The target is Sigma factor-binding protein Crl from Moellerella wisconsensis.

Target sequence: MALPFDYSNGKYLKKFIDLGPYLRALKCQNDQYFFDSLVVCINTKIEPETREFWGWWLDLEKTDSEFVYRYQLGRYDNQGHWQAEPLDNHEVLSPIEQNIQDFHQRLCTVFDTLELKLLPSPQMTKFRLKLIA

Starting minibinder sequence: MEKKYYAYRNVYGEPPLVFEFSDKEKFEAFKKALGYRALFFDNAEDFAAFVKFRGEPYKLIPVQ

Modelled complex:
Amino acid sequence: MALPFDYSNGKYLKKFIDLGPYLRALKCQNDQYFFDSLVVCINTKIEPETREFWGWWLDLEKTDSEFVYRYQLGRYDNQGHWQAEPLDNHEVLSPIEQNIQDFHQRLCTVFDTLELKLLPSPQMTKFRLKLIA
Amino acid sequence: MEKKYYAYRNVYGEPPLVFEFSDKEKFEAFKKALGYRALFFDNAEDFAAFVKFRGEPYKLIPVQ
């Protein structure tokens, strides 16, 4: 049974695409939404086509009447895949954390405006929760 | 060869739009208007790395 006011995944895509250029619309399906961001280039001295990046990605899933989010940080490799890797370099970590915090504030604002619930995933670590709290 | 600037913006229902500028003043005005809603590249190398990352078609719009 559809709810009385908003039943379209396309309606959420329209809202999410305006949060910034991070939504990967072709990777979104069936109440699952994917965002990613390249933040720091690992080696600028190699060919642009082979460069790898530190950054983040976000899995956002609608379950019933609420959305559950999971941020992960890591490396975007030269084969086009995110690799979850620990990042100990504060000069690299700090800009990534700032980028996530800025994005998450905008995400929370949109959810408040829409009167929708946004909750952290149980799979997300306490460290990641602290970054965006 | 003139220096080029790029603004990348997702839009709903069509490929992302990439605005290509040769005029720095127009680029800076566009940057101010869109803010966080777009990504901005002040050189072709950074833009090339980004489009490889996205791996998706986009529509190039030269700005006069």

All structures and binding effects here are computed predictions that experiments would need to confirm.

## Mutant 1: R54Q

What would you expect from R54Q in the binder's second helix?

Prediction: Expect weaker binding. R54 hydrogen-bonds to the target backbone at P21 and L23, and its own backbone bonds to target R24. With glutamine, the model cannot place the binder reliably, so the new contacts are unknown. Arginine's reach and hydrogen-bond donors probably matter here, despite the like charge of R24 nearby. The starting design stays.

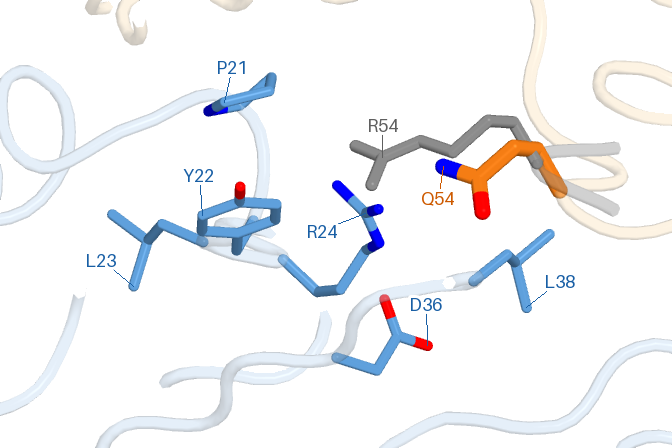
R54Q near target P21, L23 and R24, with the old side chain gray, the new one orange and target residues blue. In every panel, a dashed line is a polar contact in that particular model; the discussion ignores those that don't recur across predictions.

## Mutant 2: E45D and A48I

Do E45D and A48I, both in the binder's second helix, affect binding?

Prediction: They seem to, and binding improves. The shorter D45 keeps glutamate's contact with target P48 and its salt bridge to R51. A48 has no lasting contact, whereas isoleucine reaches target P48 and E49. The added nonpolar surface may explain the gain, though neither replacement is tested alone. Both are carried forward.

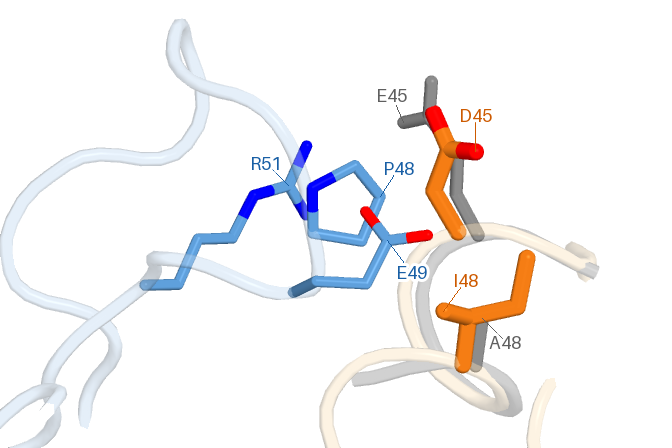
E45D and A48I beside target P48, E49 and R51.

## Mutant 3: F53V

What does F53V do to the binder's affinity?

Prediction: Nothing meaningful. The binder's F53, in the second helix, lies against target D36, L38, Y76 and W82. Valine gives up D36, W82 and a backbone hydrogen bond to Y76, but touches L38, Y76 and the target's own F53. Binder A49 also meets target R51, so new contacts may offset the losses. The replacement is not kept.

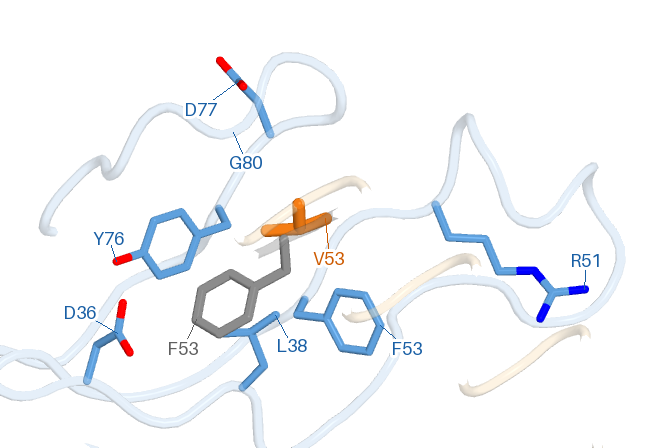
F53V with target D36, L38, F53 and Y76.

## Mutant 4: D45E and F53L

Do D45E and F53L make the binder stick better?

Prediction: No, binding stays roughly where it was. Either acid at position 45 touches target P48 and pairs with R51. Leucine trades target D36 and W82 for target F53 and N78, retaining L38 and the backbone bond to Y76. The preserved charge and nonpolar contact may be enough in this design. Neither replacement is kept.

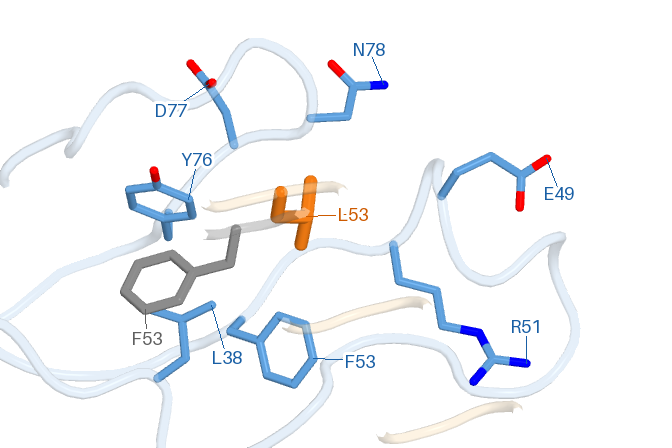
F53L among target L38, F53, Y76 and N78.

## Mutant 5: D46K and K52Q

Do D46K and K52Q, in the binder's second helix, improve on the best design so far?

Prediction: No, they are a step backward. D46 forms a salt bridge with target R51, which lysine only grazes. Q52 still touches target E49 but lacks the complementary charge of K52, and binder Y12 loses target G10. Both replacements plausibly worsen the charge match, though their effects cannot be separated. Both are dropped.

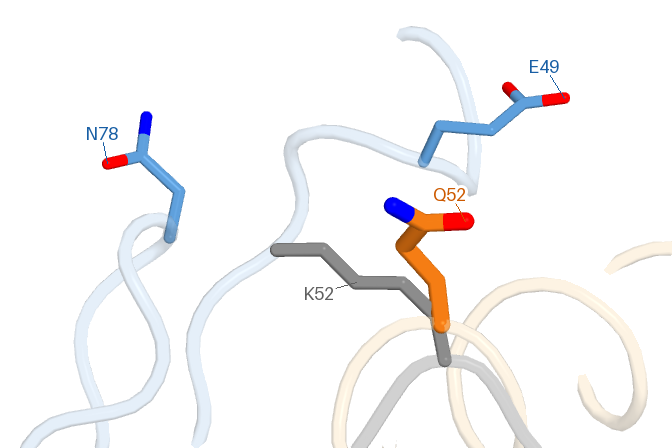
K52Q near target E49 and N78.

## Mutant 6: A49S

Is A49S, in the binder's second helix, a help, a hindrance or neither?

Prediction: A help. Alanine rests against target P48 and F53. Serine keeps the F53 contact and hydrogen-bonds to the backbone of P48. A hydroxyl that finds a partner while adding little bulk probably explains the gain, which comes even though binder D46 loses its salt bridge to target R51. A49S joins the best design so far.

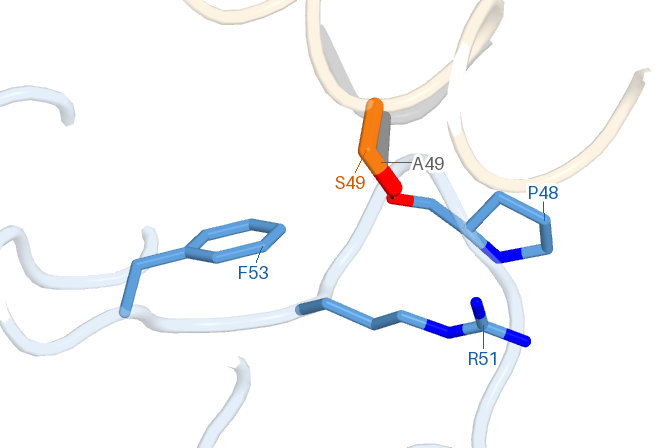
A49S beside target P48, R51 and F53.

## Mutant 7: Y12E and D45E

What would you expect from Y12E together with D45E?

Prediction: Expect much weaker binding. Y12, in a binder loop, spreads over target G10, L13, K14 and I17, while glutamate reaches only I17. E45 retains target P48 and R51. At target R24, binder E56 gains a salt bridge and binder F53 loses a backbone bond. Losing the tyrosine ring is the likelier cause, since D45E preserves its contacts. The pair is discarded.

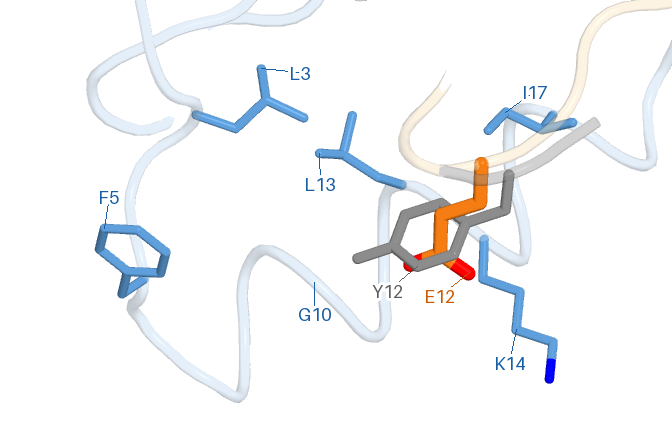
Y12E against target G10, L13, K14 and I17.

## Mutant 8: V11A

Does V11A, in the same binder loop, affect binding?

Prediction: It seems to, and binding weakens. Both valine and alanine merely brush target I17, so direct contacts explain little. Binder Y12 loses target G10 and binder F53 loses its backbone bond to target R24, although binder E56 pairs with R24. Valine may help hold the loop in shape, and it stays.

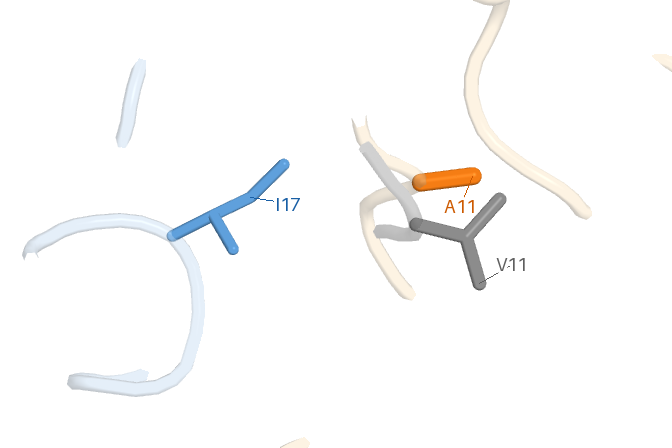
V11A next to target I17.

## Mutant 9: Y8L and Y12E

What do Y8L and Y12E do to the binder's affinity?

Prediction: They lower it sharply. Y8, on the binder's first strand, leans on target P21, which leucine scarcely reaches. E12 keeps target I17 and forms a salt bridge with K14, but loses G10 and L13. Among other shifts, binder F53 leaves target D36 and L38. Both mutants containing Y12E fare poorly, suggesting that charge cannot substitute for the ring, although Y8L may contribute. Neither replacement is kept.

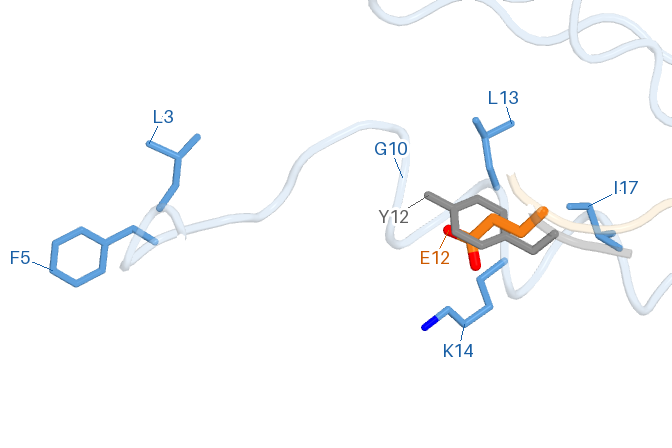
Y12E with target G10, L13, K14 and I17.

## Mutant 10: R37K

Does R37K, in a binder loop, make the binder stick better?

Prediction: No, binding stays about the same. Arginine and lysine both skim target D18, G20 and P21, and a swap that preserves charge at the interface's edge probably changes little. Binder Y12 loses target G10 here too, so that contact alone seems a poor guide to the outcome. R37 stays.

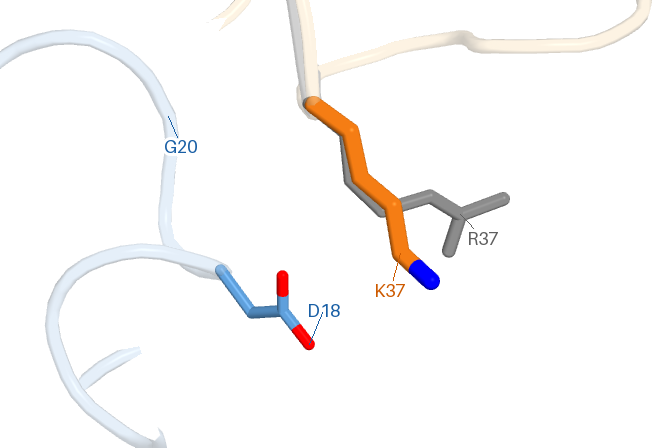
R37K near target D18 and G20.

## Mutant 11: F53Y

Is the binder's F53Y an improvement on the best design so far?

Prediction: No, it is a setback. In the current design, phenylalanine contacts target R24, D36, S37, L38, Y76 and W82. Tyrosine hydrogen-bonds to D36 and shifts its backbone bond from R24 to Y76, losing R24, S37 and W82. Binder N10 also leaves target P21. Accommodating the hydroxyl seems to cost more than the new bond returns, and phenylalanine stays.

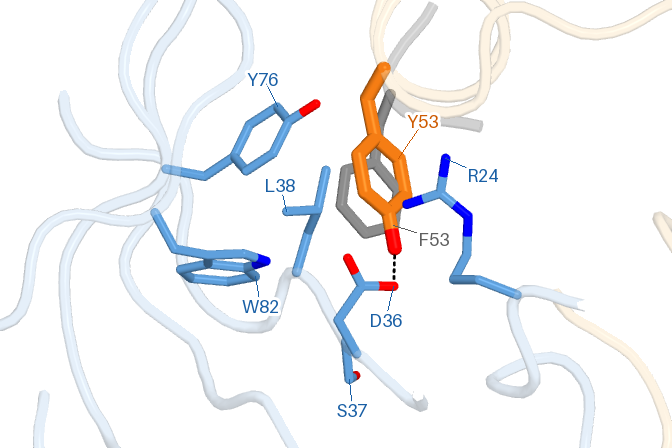
F53Y among target R24, D36, S37, L38, Y76 and W82.

## Mutant 12: D45Q

What is the verdict on the binder's D45Q: help, hindrance or neither?

Prediction: A hindrance. Glutamine still touches target P48, but the salt bridge to R51 becomes a hydrogen bond, and binder Y12 loses target G10. Since aspartate and glutamate both form the bridge, negative charge is probably what this position supplies. D45 is retained.

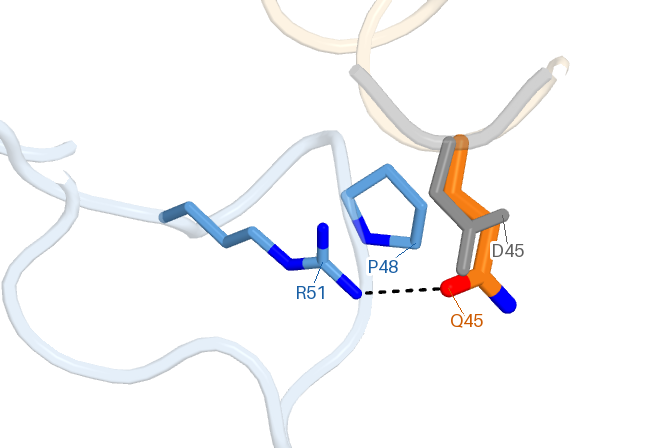
D45Q beside target P48 and R51.

## Mutant 13: F53L

What would you expect from the binder's F53L on its own?

Prediction: Expect weaker binding. Leucine touches target L38, F53, Y76 and N78, giving up R24, D36, S37 and W82. Binder R54 trades its bond to target L23 for bonds to D36, and binder D45 loses its bridge to target R51. Mutant 4 tolerates leucine, but has E45 and lacks S49, so the ring's value may depend on its surroundings. The replacement is dropped.

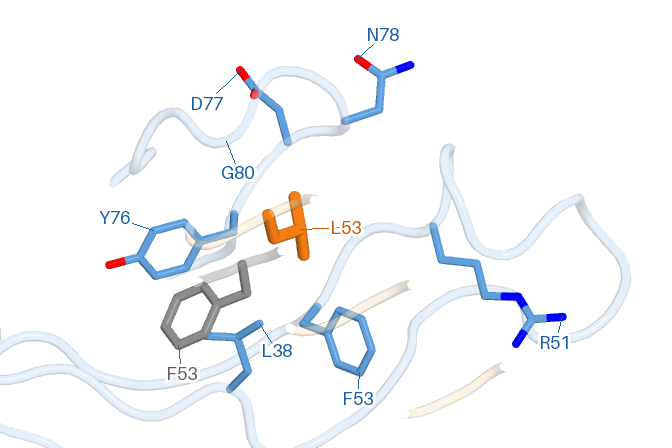
F53L near target L38, F53, Y76 and N78.

## Mutant 14: N10L

Does N10L, in the binder loop after the first strand, affect binding?

Prediction: It seems to, and binding improves. In the best design so far, asparagine touches only target P21. Leucine nestles against I17, P21 and L23, while binder Y12 gives up I17. These target residues are all nonpolar, so a hydrocarbon side chain probably suits them better than an amide. N10L is carried forward.

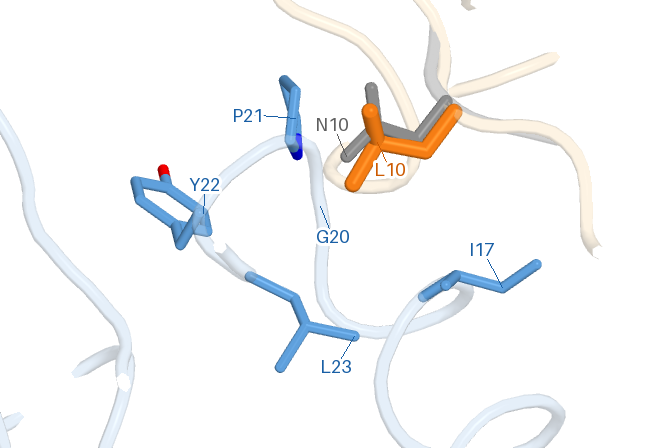
N10L against target I17, P21 and L23.

## Mutant 15: F53I

What does F53I do to the binder's affinity?

Prediction: It lowers it greatly. Isoleucine touches target L38, F53 and Y76 but loses R24, D36, S37 and W82. Binder R54 again switches from target L23 to D36. Valine makes the same direct contacts in mutant 3 without a predicted penalty, so those contacts alone do not explain the drop. The ring may matter more in the current design, where it reaches further across the site. It stays.

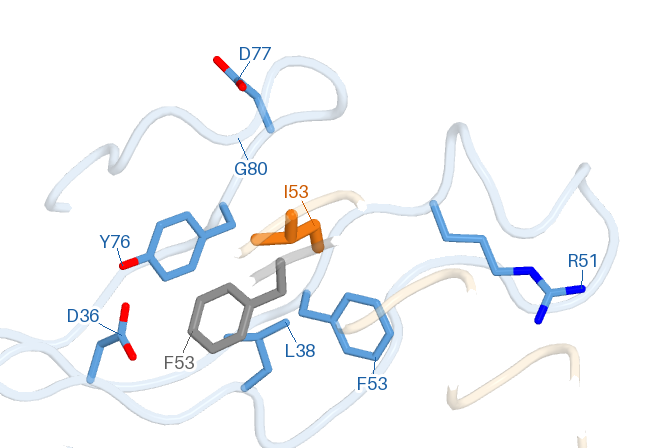
F53I with target D36, L38, F53 and Y76.

## Mutant 16: S49W

Does S49W make the binder stick better?

Prediction: No, it makes binding far worse. Tryptophan touches target P48, E49, R51 and F53, but lacks serine's hydrogen bond to the P48 backbone. Binder D45 loses both P48 and R51, and binder I48 loses P48. The large ring probably pushes its neighbours away from this target loop and helix. Serine is retained.

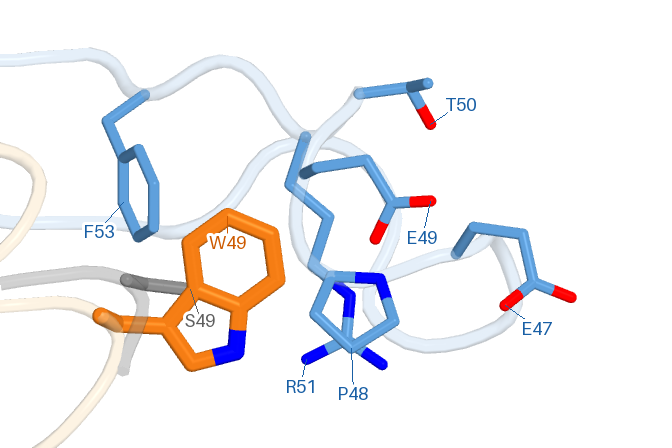
S49W among target P48, E49, R51 and F53.

## Mutant 17: L34E and Y36P

Do L34E and Y36P improve on the best design so far?

Prediction: No, the two designs are roughly equal. Position 34, in the binder's first helix, makes no lasting target contact with either side chain. In the following loop, proline keeps tyrosine's contact with target R106 but loses L19, while binder R37 settles against target D18. This region seems tolerant. Neither replacement is kept.

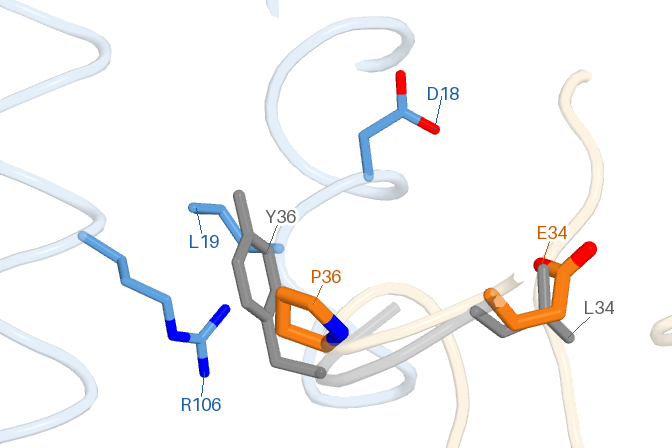
Y36P and L34E with target D18, L19 and R106.

## Mutant 18: Y8D and F53L

Taken together, are the binder's Y8D and F53L a help, a hindrance or neither?

Prediction: A major hindrance. Aspartate hardly reaches target P21, where tyrosine rests. L53 touches only target L38, F53 and N78, and binder R54 loses its bonds to the target backbone at P21 and L23. Removing both rings may loosen the hold on that target loop, though the share due to Y8D is unknown. Both replacements are discarded.

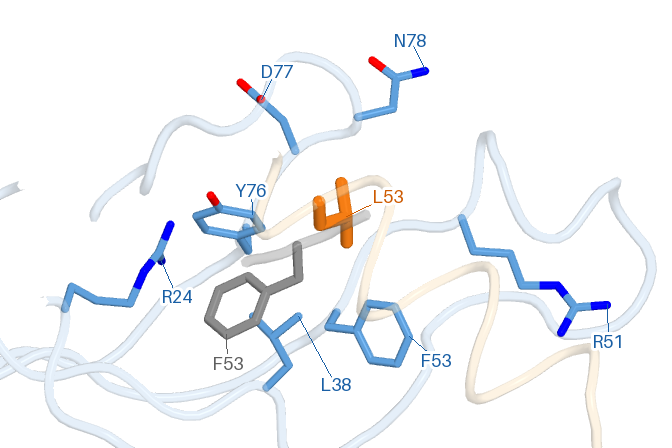
F53L with target R24, L38, F53, Y76 and N78.

## Mutant 19: L39A

What would you expect from L39A on the binder's third strand?

Prediction: Expect roughly unchanged binding. Leucine lies against target P21, and alanine only brushes it. Binder Y8, L10 and F50 also contact that proline in the best design so far, which may make L39 dispensable. The replacement is not kept.

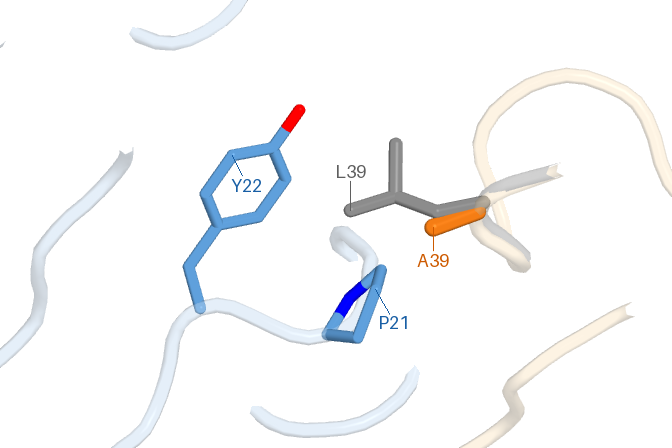
L39A beside target P21 and Y22.

## What the predictions favor

The best design overall is mutant 14, which carries N10L, E45D, A48I and A49S. Its interface is modelled with confidence, and it is predicted to bind far better than the starting design.

Final sequence: MEKKYYAYRLVYGEPPLVFEFSDKEKFEAFKKALGYRALFFDNADDFISFVKFRGEPYKLIPVQ

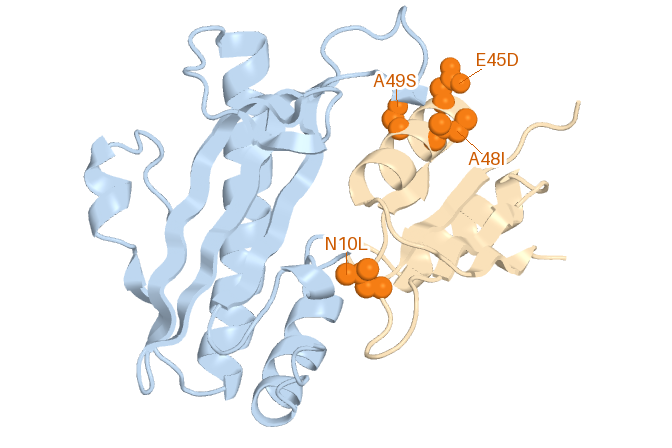
The final complex, with the target pale blue, the binder pale orange and side chains that differ from the start as orange spheres.

Along the target's stretch from G10 to L23, the predictions favor nonpolar and aromatic binder side chains: leucine at 10 against I17, P21 and L23, and tyrosine at 12 across G10, L13 and K14. Valine at 11 is preferred to alanine. Tyrosine at 8 is worth keeping over P21, although it is never replaced alone.

In the binder's second helix, they favor arginine at 54 to bond with the target backbone at P21 and L23, and phenylalanine at 53 against target D36, L38, Y76 and W82. Around target P48 and R51, they favor an acid at binder position 45 and a small hydrogen-bond donor at 49, with isoleucine at 48 a likely contributor.

The predictions argue against acids in place of the binder's tyrosines at 8 and 12, glutamine at 45 or 54, a bulky ring at 49, and D46K combined with K52Q. Once S49 is present, they also disfavor tyrosine, leucine and isoleucine at 53. Binder positions 34, 36, 37 and 39 tolerate the replacements tried, with no predicted gain.